# A minibinder against an Actinomycetes secreted protein

The binder covers a mostly helical surface on its target, a secreted protein from Actinomycetes. This surface runs from a charged loop, across an acidic middle stretch, to a hydrophobic patch with a polar rim.

The target sequence, possibly one domain of the protein: MSRTRLERVRAAVGIASLALQQIEDDLGADDVDQAELAAILRELIEDTDPPGGFLAALAQLLTVAAKRAEQIEPDRDGDASCPLYEAAALLTDNAGMRLIWAANSLDSQGVSA

The starting design, a two-helix minibinder of 78 residues: GARERERARLLNSRARSRAPLAGLAQNMAEVRAYVEVNGGKMSEADLRAVADVLERGEKRYAFIQRRLEKSLRKLAAL

Predicted complex (target, then binder):
């Protein structure tokens, strides 16, 4: 008997949560310095390889869910889909910008002339 | 009845449109202000990310605004 779809998703969320815990533990290391912290923050927003980075990947999941909500209930004027699209935008456009700002602050050298 | 359920749905849709517009405008203003102060220290990649965020923000603003206008028109017709 195969797992249900919800059971597969639950397991995948657990794996993702464990990965986030490992990053949290690494951030807690006493010898993480200013440059390494900036580099770690940029890993969360890197969108070149793998494509989309962590924030973009999560935003994409929410976008897929929003499209499915529109397909399931097209007559609801976005009752479910709009909050999901908003959550996706908040990840890339709000949280992502603040990660860039924090990393730039930590680097202090900024962009060379 | 059916009219009352539709009115409630439209009022909920209106409320969900208004709050995101304010937040989106605030975010775009903060992004522009950051670049005004820090742009000389930002990489080309970071400046491109800003441009993308602002472009997406303007498109989202227009989309949400059209949705709000649609909800208001439907409410006026009830």
């Amino acid at each position: 008997m195969s797992r249900t779809r919800l059971e597969r998703v639950r397991a995948a969320v657990g794996i993702a949560s464990l990965a986030l815990q490992q990053i949290e533990d690494d951030l807690g290391a006493d010898d993480v310095d200013q440059a390494e912290l900036a580099a770690i923050l940029r890993e969360l927003i890197e969108d070149t390889d793998p494509p989309g980075g962590f924030l973009a990947a999560l935003a994409q999941l929410l976008t897929v869910a929003a499209k499915r909500a529109e397909q399931i209930e097209p007559d609801r004027d976005g009752d479910a889909s709009c909050p999901l699209y908003e959550a996706a935008a908040l990840l890339t456009d709000n949280a992502g910008m603040r990660l860039i700002w924090a990393a730039n602050s930590l680097d202090s050298q900024g962009v060379s002339a | 009845g059916a009219r009352e359920r539709e009115r409630a749905r439209l009022l909920n849709s209106r409320a969900r449109s208004r709050a995101p517009l304010a937040g989106l405008a605030q975010n775009m203003a903060e992004v522009r202000a950051y670049v005004e102060v820090n742009g000389g220290k930002m990489s080309e990649a970071d400046l491109r990310a800003v441009a993308d965020v602002l472009e997406r923000g303007e498109k989202r603003y227009a989309f949400i605004q059209r949705r709000l206008e649609k909800s208001l028109r439907k409410l006026a017709a009830l």

All structures and binding effects here come from computation, not from experiment. Each mutant is built on and compared with the baseline, the best design so far, and every substitution is in the binder.

## The charged loop and neighbouring helices

Does Ser13Asn/Pro20Lys/Glu30Val cost any binding? In the binder's first helix, Ser13 grazes target Asp77, Pro20 rests on target Glu86, and Glu30 forms a salt bridge with target Arg98.

Yes, predicted binding falls, and the starting design stays. The mutant has no reliable bound position to inspect. Valine cannot form the salt bridge, which may contribute, but the three effects cannot be separated.

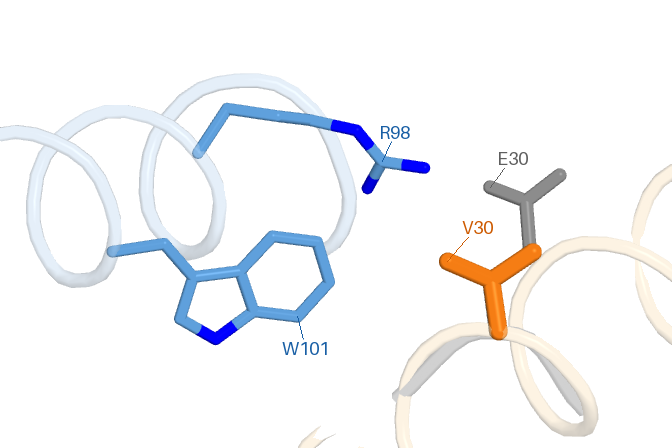
Glu30Val beside target Arg98 and Trp101, with the old side chain gray, the new one orange and target residues blue. In every panel, a dashed line is a polar contact in that particular model; the description keeps to bonds found in a majority of the models.

Is Arg9Lys/Lys70Gln likely to gain or lose affinity? Binder Arg9 lies against target Arg76 despite their like charges, while Lys70 just reaches target Asp77.

Probably neither: predicted affinity holds, and the baseline is unchanged. Lys9 brushes target Asp77, Gln70 has no lasting contact, and binder Arg16 gains a hydrogen bond to the Asp77 backbone. Lost packing and relieved repulsion may roughly cancel.

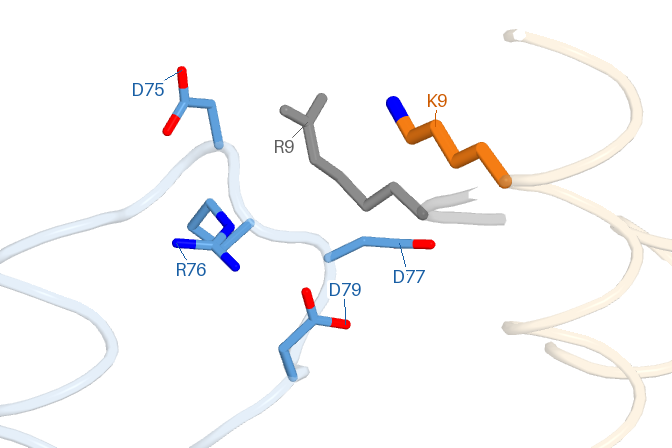
Arg9Lys near target Arg76, Asp77 and Asp79.

Should Arg16Asn/Arg60Ile bind worse than the baseline? Binder Arg16 makes a salt bridge with target Asp79 and lies against Pro83, while Arg60 sits on target Ala89.

Yes, it is predicted to bind worse and is dropped. Its placement is uncertain, but removing two long, positive side chains plausibly weakens the match to this acidic region.

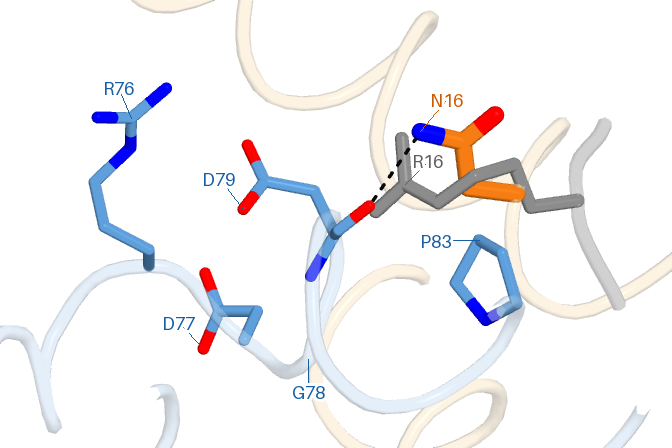
Arg16Asn near target Asp77, Asp79 and Pro83.

## The hydrophobic patch and its rim

Does Ala45Arg/Val50Ser sacrifice any binding? In the binder's second helix, Ala45 has no stable partner, and Val50 packs against target Met97.

No, predicted binding improves greatly, and this mutant becomes the baseline. Arg45 lies against target Glu46 and forms a salt bridge, Ser50 only skims Met97, and binder Arg9 gains a salt bridge to target Asp77. Reaching a charge beyond alanine's range is an appealing explanation, although neither substitution is tested alone.

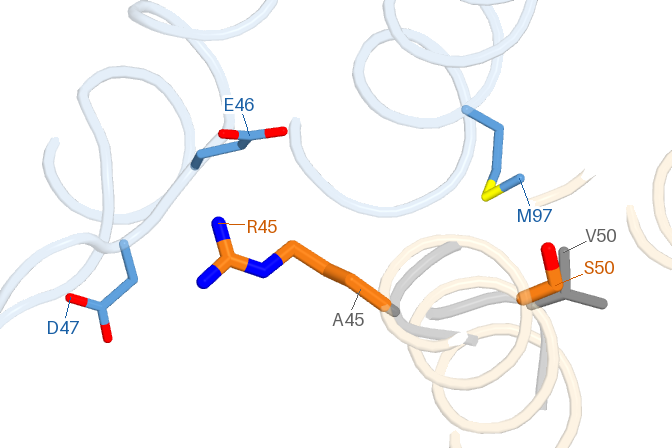
Ala45Arg/Val50Ser with target Glu46, Asp47 and Met97.

Would Glu30Gln/Arg60Glu/Lys74Gly raise or lower affinity? The original side chains pair with target Arg98, rest on Ala89 and graze Asp77, respectively.

It is expected to lower affinity, so the baseline stands. Gln30 hydrogen-bonds to Arg98 without the charge pairing, Glu60 and Gly74 make no steady contact, and binder Arg67 loses its hold on target Asp77 and Cys82. Several small losses may add up, and glutamate probably suits the acidic surroundings of position 60 poorly.

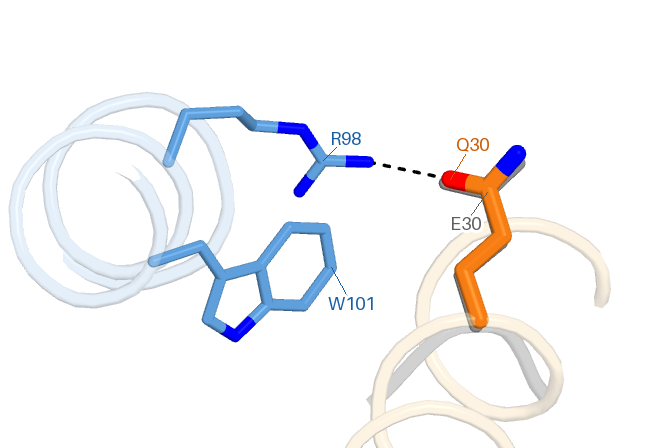
Glu30Gln beside target Arg98 and Trp101.

## The central polar contacts and the loop

Should we expect weaker binding from Ser50Tyr/Arg67Lys? Binder Ser50 lightly touches target Met97, while Arg67 hydrogen-bonds to the backbone of target Asp77 and leans on Cys82.

Yes, predicted binding is far weaker, and the pair is discarded. No dependable complex emerges. Tyrosine may crowd the methionine, and lysine may fail to reproduce the bonding geometry of arginine's broad, flat tip.

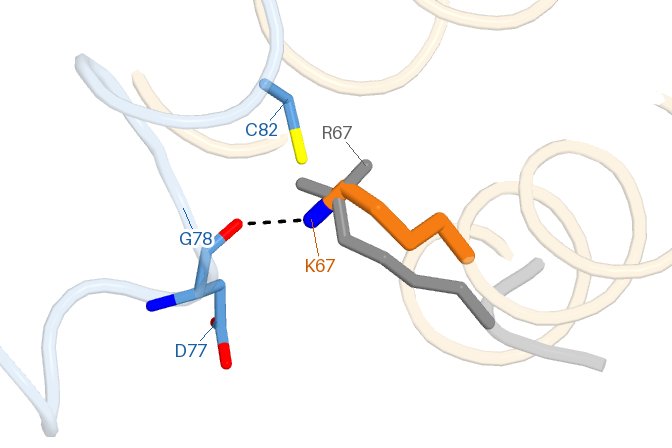
Arg67Lys with target Asp77, Gly78 and Cys82.

Is any binding lost with Arg16Gln/Asn27Ile? Binder Arg16 pairs with target Asp79 and bonds to the Asp77 backbone. Asn27 hydrogen-bonds to target Asn94, Arg98 and the backbone of Asp93.

Yes, modelled binding declines, and the baseline remains. Gln16 hardly reaches target Asp79 and Pro83, and Ile27 still packs against Asn94 but has no polar side chain for the hydrogen bonds. New salt bridges from binder Arg9 and Arg60, to target Asp79 and Glu86, apparently do not compensate.

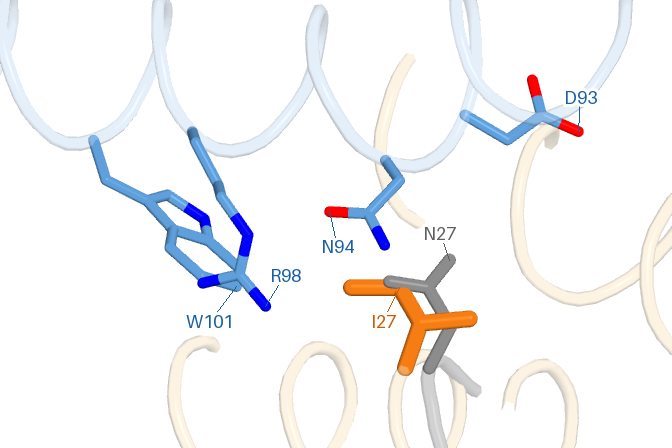
Asn27Ile among target Asp93, Asn94, Arg98 and Trp101.

Is Arg16Gln/Val31Ile likely to gain or lose affinity? It removes the same loop-binding arginine, along with a valine that sits on target Met97.

Likely neither: computed affinity is about the same, and the pair is not kept. Gln16 bonds to the backbone of target Asp79 and rests on Pro83, Ile31 reaches target Trp101 as well as Met97, and binder Arg9 engages the loop further. Arg16 thus looks replaceable, which casts suspicion on Asn27Ile in the previous mutant.

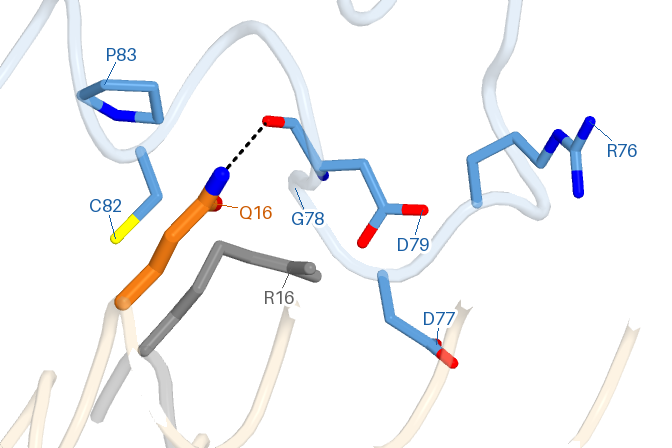
Arg16Gln near target Asp77, Asp79, Cys82 and Pro83.

Should Asn27Tyr/Arg67Leu bind worse than the baseline? Binder Asn27 bonds to target Asp93, Asn94 and Arg98, and Arg67 holds target Asp77 and Cys82.

Yes, far worse by prediction, so it is set aside. The binder cannot be placed with confidence. Tyrosine may be too large for the asparagine's niche, and leucine's side chain cannot donate a hydrogen bond to the loop.

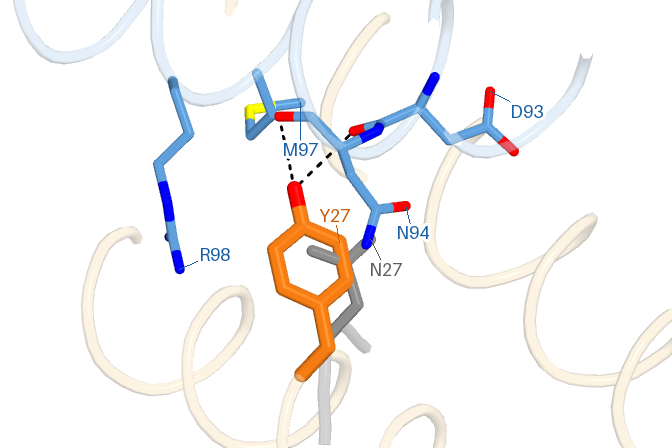
Asn27Tyr among target Asp93, Asn94, Met97 and Arg98.

## The two ends of the interface

Does Ser13Met/Asp46Phe/Arg60Asp cost binding? Binder Asp46 forms a salt bridge with target Arg42, hydrogen-bonds to Asn104 and touches Ile100. Ser13 skims target Asp77, and Arg60 meets target Ala89.

Yes, the predicted loss is large, and nothing carries forward. Without a trustworthy bound structure the cause is uncertain, but phenylalanine removes a charge partner, while Asp60 brings negative charge toward an acidic surface.

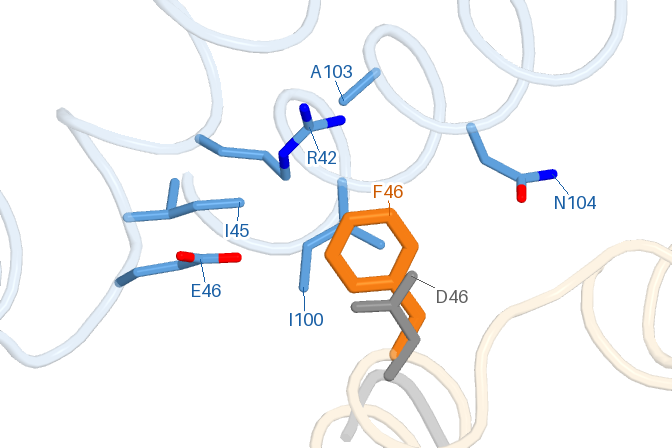
Asp46Phe with target Arg42, Glu46, Ile100 and Asn104.

Which way is affinity likely to move with Tyr34Gln/Asp46Phe? Binder Tyr34 lies against target Trp101, and Asp46 again starts out linked to target Arg42 and Asn104.

Predicted affinity drops steeply, leaving the baseline in place. Gln34 still meets Trp101, and Phe46 packs against target Arg42, Ile100 and Asn104, but its predecessor's salt bridge and hydrogen bond are gone. Binder Arg9 also loses its bridge to target Asp77. Packing seems a poor replacement for those polar bonds, though losing the tyrosine ring may matter too.

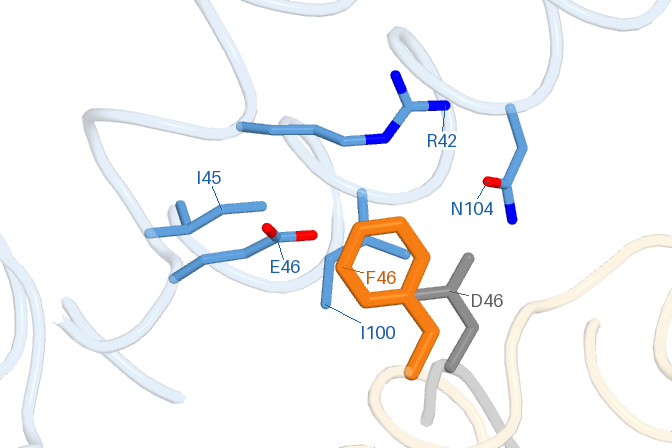
Asp46Phe against target Arg42, Ile100 and Asn104.

Should Leu10Tyr/Ser13Asn bind less well, given that both original residues only brush target Asp77?

No, it should bind about as well by prediction, and the baseline is retained. Tyr10 finds no consistent partner, and Asn13 remains at the fringe of Asp77. Little is made or broken, which fits the result.

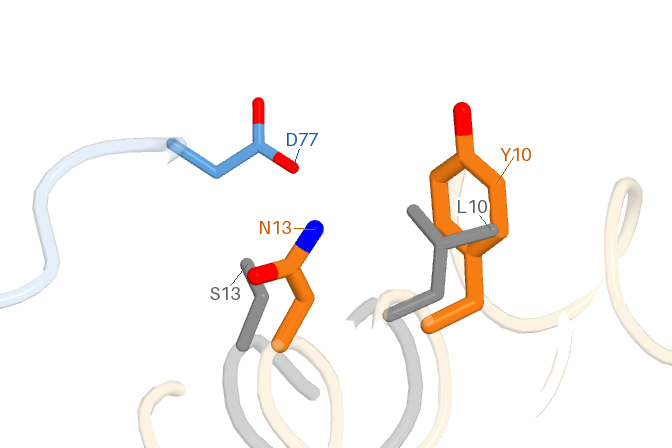
Leu10Tyr/Ser13Asn near target Asp77.

## The acidic middle stretch

Is there a binding penalty for Asn27Thr/Arg45Asn/Arg60Lys? Binder Asn27 supplies the hydrogen bonds around target Asn94, Arg45 pairs with target Glu46, and Arg60 rests on target Ala89.

Yes, the computed penalty is heavy, and the mutant is dropped. Its bound arrangement is unresolved. Threonine is polar but may be too short for asparagine's bonds, and Asn45 cannot form a salt bridge.

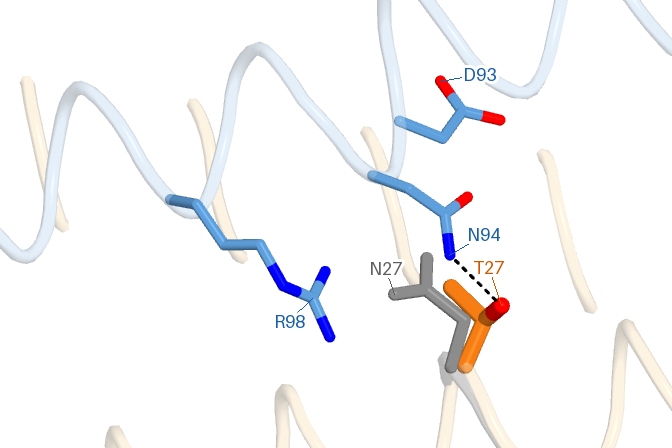
Asn27Thr with target Asp93, Asn94 and Arg98.

Is Arg16Gln/Pro20Phe likely to gain or lose affinity? Binder Arg16 grips the target loop at Asp77 and Asp79, while Pro20 contacts target Glu86.

It is predicted to gain affinity and becomes the baseline. Gln16 grazes target Pro83, Phe20 lies against Glu86, and binder Arg9 picks up contacts with target Asp79 and the Arg76 backbone. Phenylalanine offers a broader packing surface, and removing proline may steady the helix. Since earlier mutants with Arg16Gln show no gain, Pro20Phe is the likelier contributor, though it is not isolated.

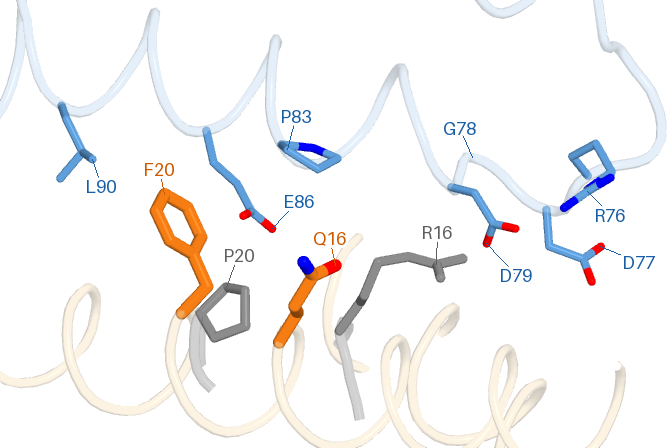
Arg16Gln/Pro20Phe with target Asp79, Pro83, Glu86 and Leu90.

## From the hydrophobic patch to the loop

Should Gly1Ser/Ala49Lys/Arg56His bind worse than this baseline? Binder Gly1 has no regular contact, Ala49 lightly touches target Met97 and Ile100, and Arg56 forms a salt bridge with target Asp93.

Yes, modelled binding is worse, and the substitutions are not kept. Lys49 pairs with target Glu46 and lies on Ile100, but His56 scarcely reaches Asp93. Histidine is shorter and mostly neutral, and the new bridge apparently fails to repay the lost one.

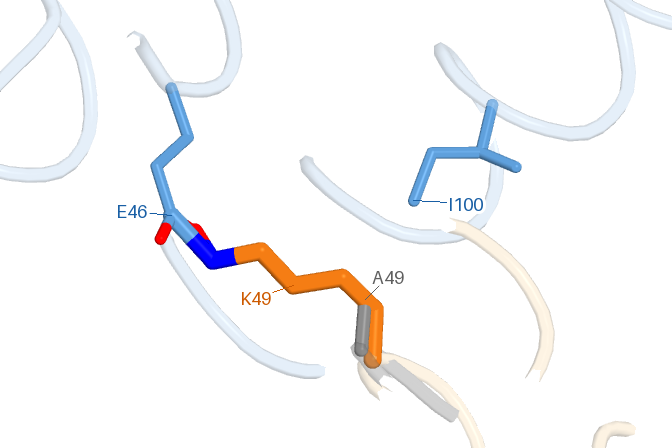
Ala49Lys beside target Glu46 and Ile100.

Does Tyr34Arg/Lys70Gly give up any binding? Binder Tyr34 rests on target Trp101 and now hydrogen-bonds to Asn104, while Lys70 now forms a salt bridge with target Asp77.

Yes, predicted binding weakens, so the baseline stays. Arg34 keeps the Trp101 contact without the hydrogen bond, and Gly70 has no partner. Binder Arg9 and Arg67 lose bonds to the loop, and these combined losses may outweigh new contacts from binder Ser13 and Phe20. Glycine may also loosen the helix.

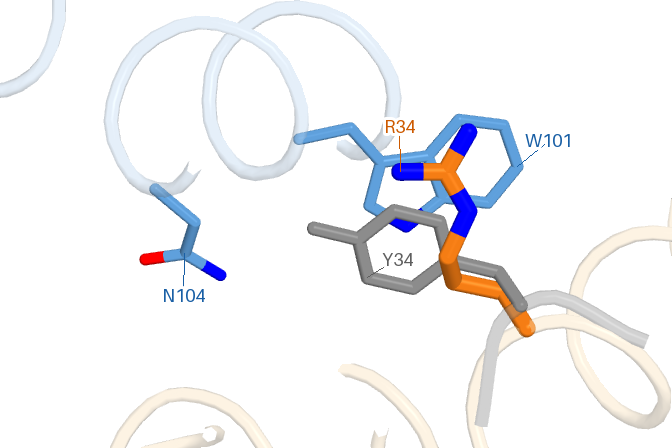
Tyr34Arg with target Trp101 and Asn104.

Would Ala49Lys/Arg56His gain or lose affinity without Gly1Ser? As before, binder Ala49 skims target Met97 and Ile100, and Arg56 pairs with target Asp93.

It is again expected to lose affinity and is discarded. Lys49 touches Ile100 with no salt bridge, His56 has no steady contact, and binder Arg67 loses its bond to target Asp77. The decline does not require Gly1Ser, and the missing Asp93 bridge is a plausible common cause.

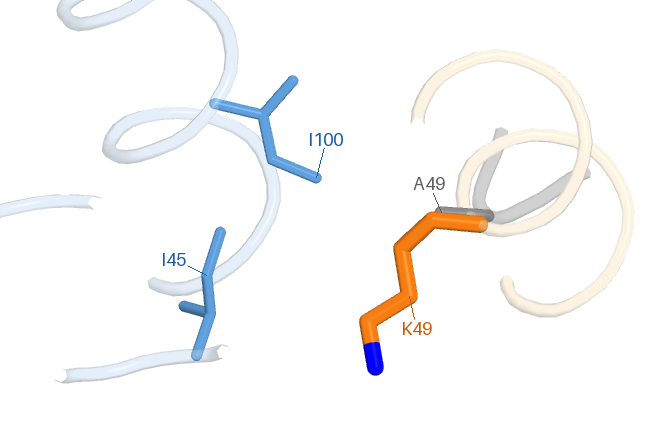
Ala49Lys near target Ile45 and Ile100.

Should Gly1Ser/Ser13Gln/Leu24Ile bind worse, when none of the three original residues keeps steady contact with the target?

No, it is predicted to bind better and becomes the baseline. Gln13 hydrogen-bonds to target Asp79 and the Arg76 backbone, Ile24 grazes target Glu86, and Ser1 stays free. Binder Arg9 loses its bridge to target Asp77. Glutamine's longer polar reach may explain the gain, as the shorter Asn13 only brushes the loop, but the other substitutions could contribute.

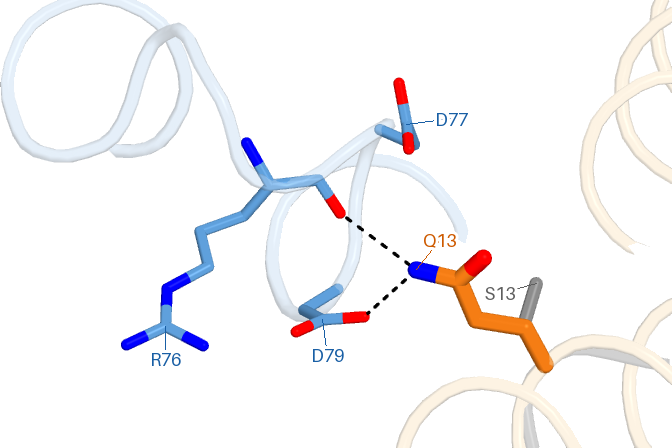
Ser13Gln with target Arg76, Asp77 and Asp79.

## The whole interface

The best design carries Gly1Ser/Ser13Gln/Arg16Gln/Pro20Phe/Leu24Ile/Ala45Arg/Val50Ser. It has a confidently modelled interface and is predicted to bind far better than the start.

Its sequence: SARERERARLLNQRAQSRAFLAGIAQNMAEVRAYVEVNGGKMSERDLRASADVLERGEKRYAFIQRRLEKSLRKLAAL

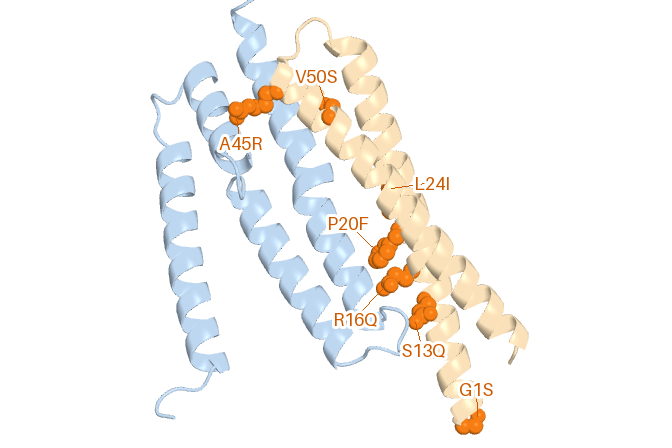
The final complex, with the target pale blue, the binder pale orange and side chains that differ from the start as orange spheres.

The predictions favor long, positive side chains facing the target's acids: binder Arg45 to Glu46, Arg56 to Asp93, Arg60 to Glu86 and Asp93, Arg9 to Asp79, and Lys70 and Lys74 to Asp77. They also favor hydrogen-bond donors that reach the target loop's backbone, as binder Gln13 and Arg67 do. Acids fit at binder positions 30 and 46, opposite target Arg98 and Arg42, and a compact amide fits at position 27.

For packing, the favored design places aromatic Phe20 against target Cys82, Pro83 and Glu86, Tyr34 against target Trp101, and the small hydrophobic Val31 and Val53 against target Met97.

The predictions argue against replacing binder Asn27, Tyr34, Arg56, Arg60 or Arg67, or putting phenylalanine at position 46. Every such mutant fares worse, although each also carries other substitutions, so these warnings remain inferences.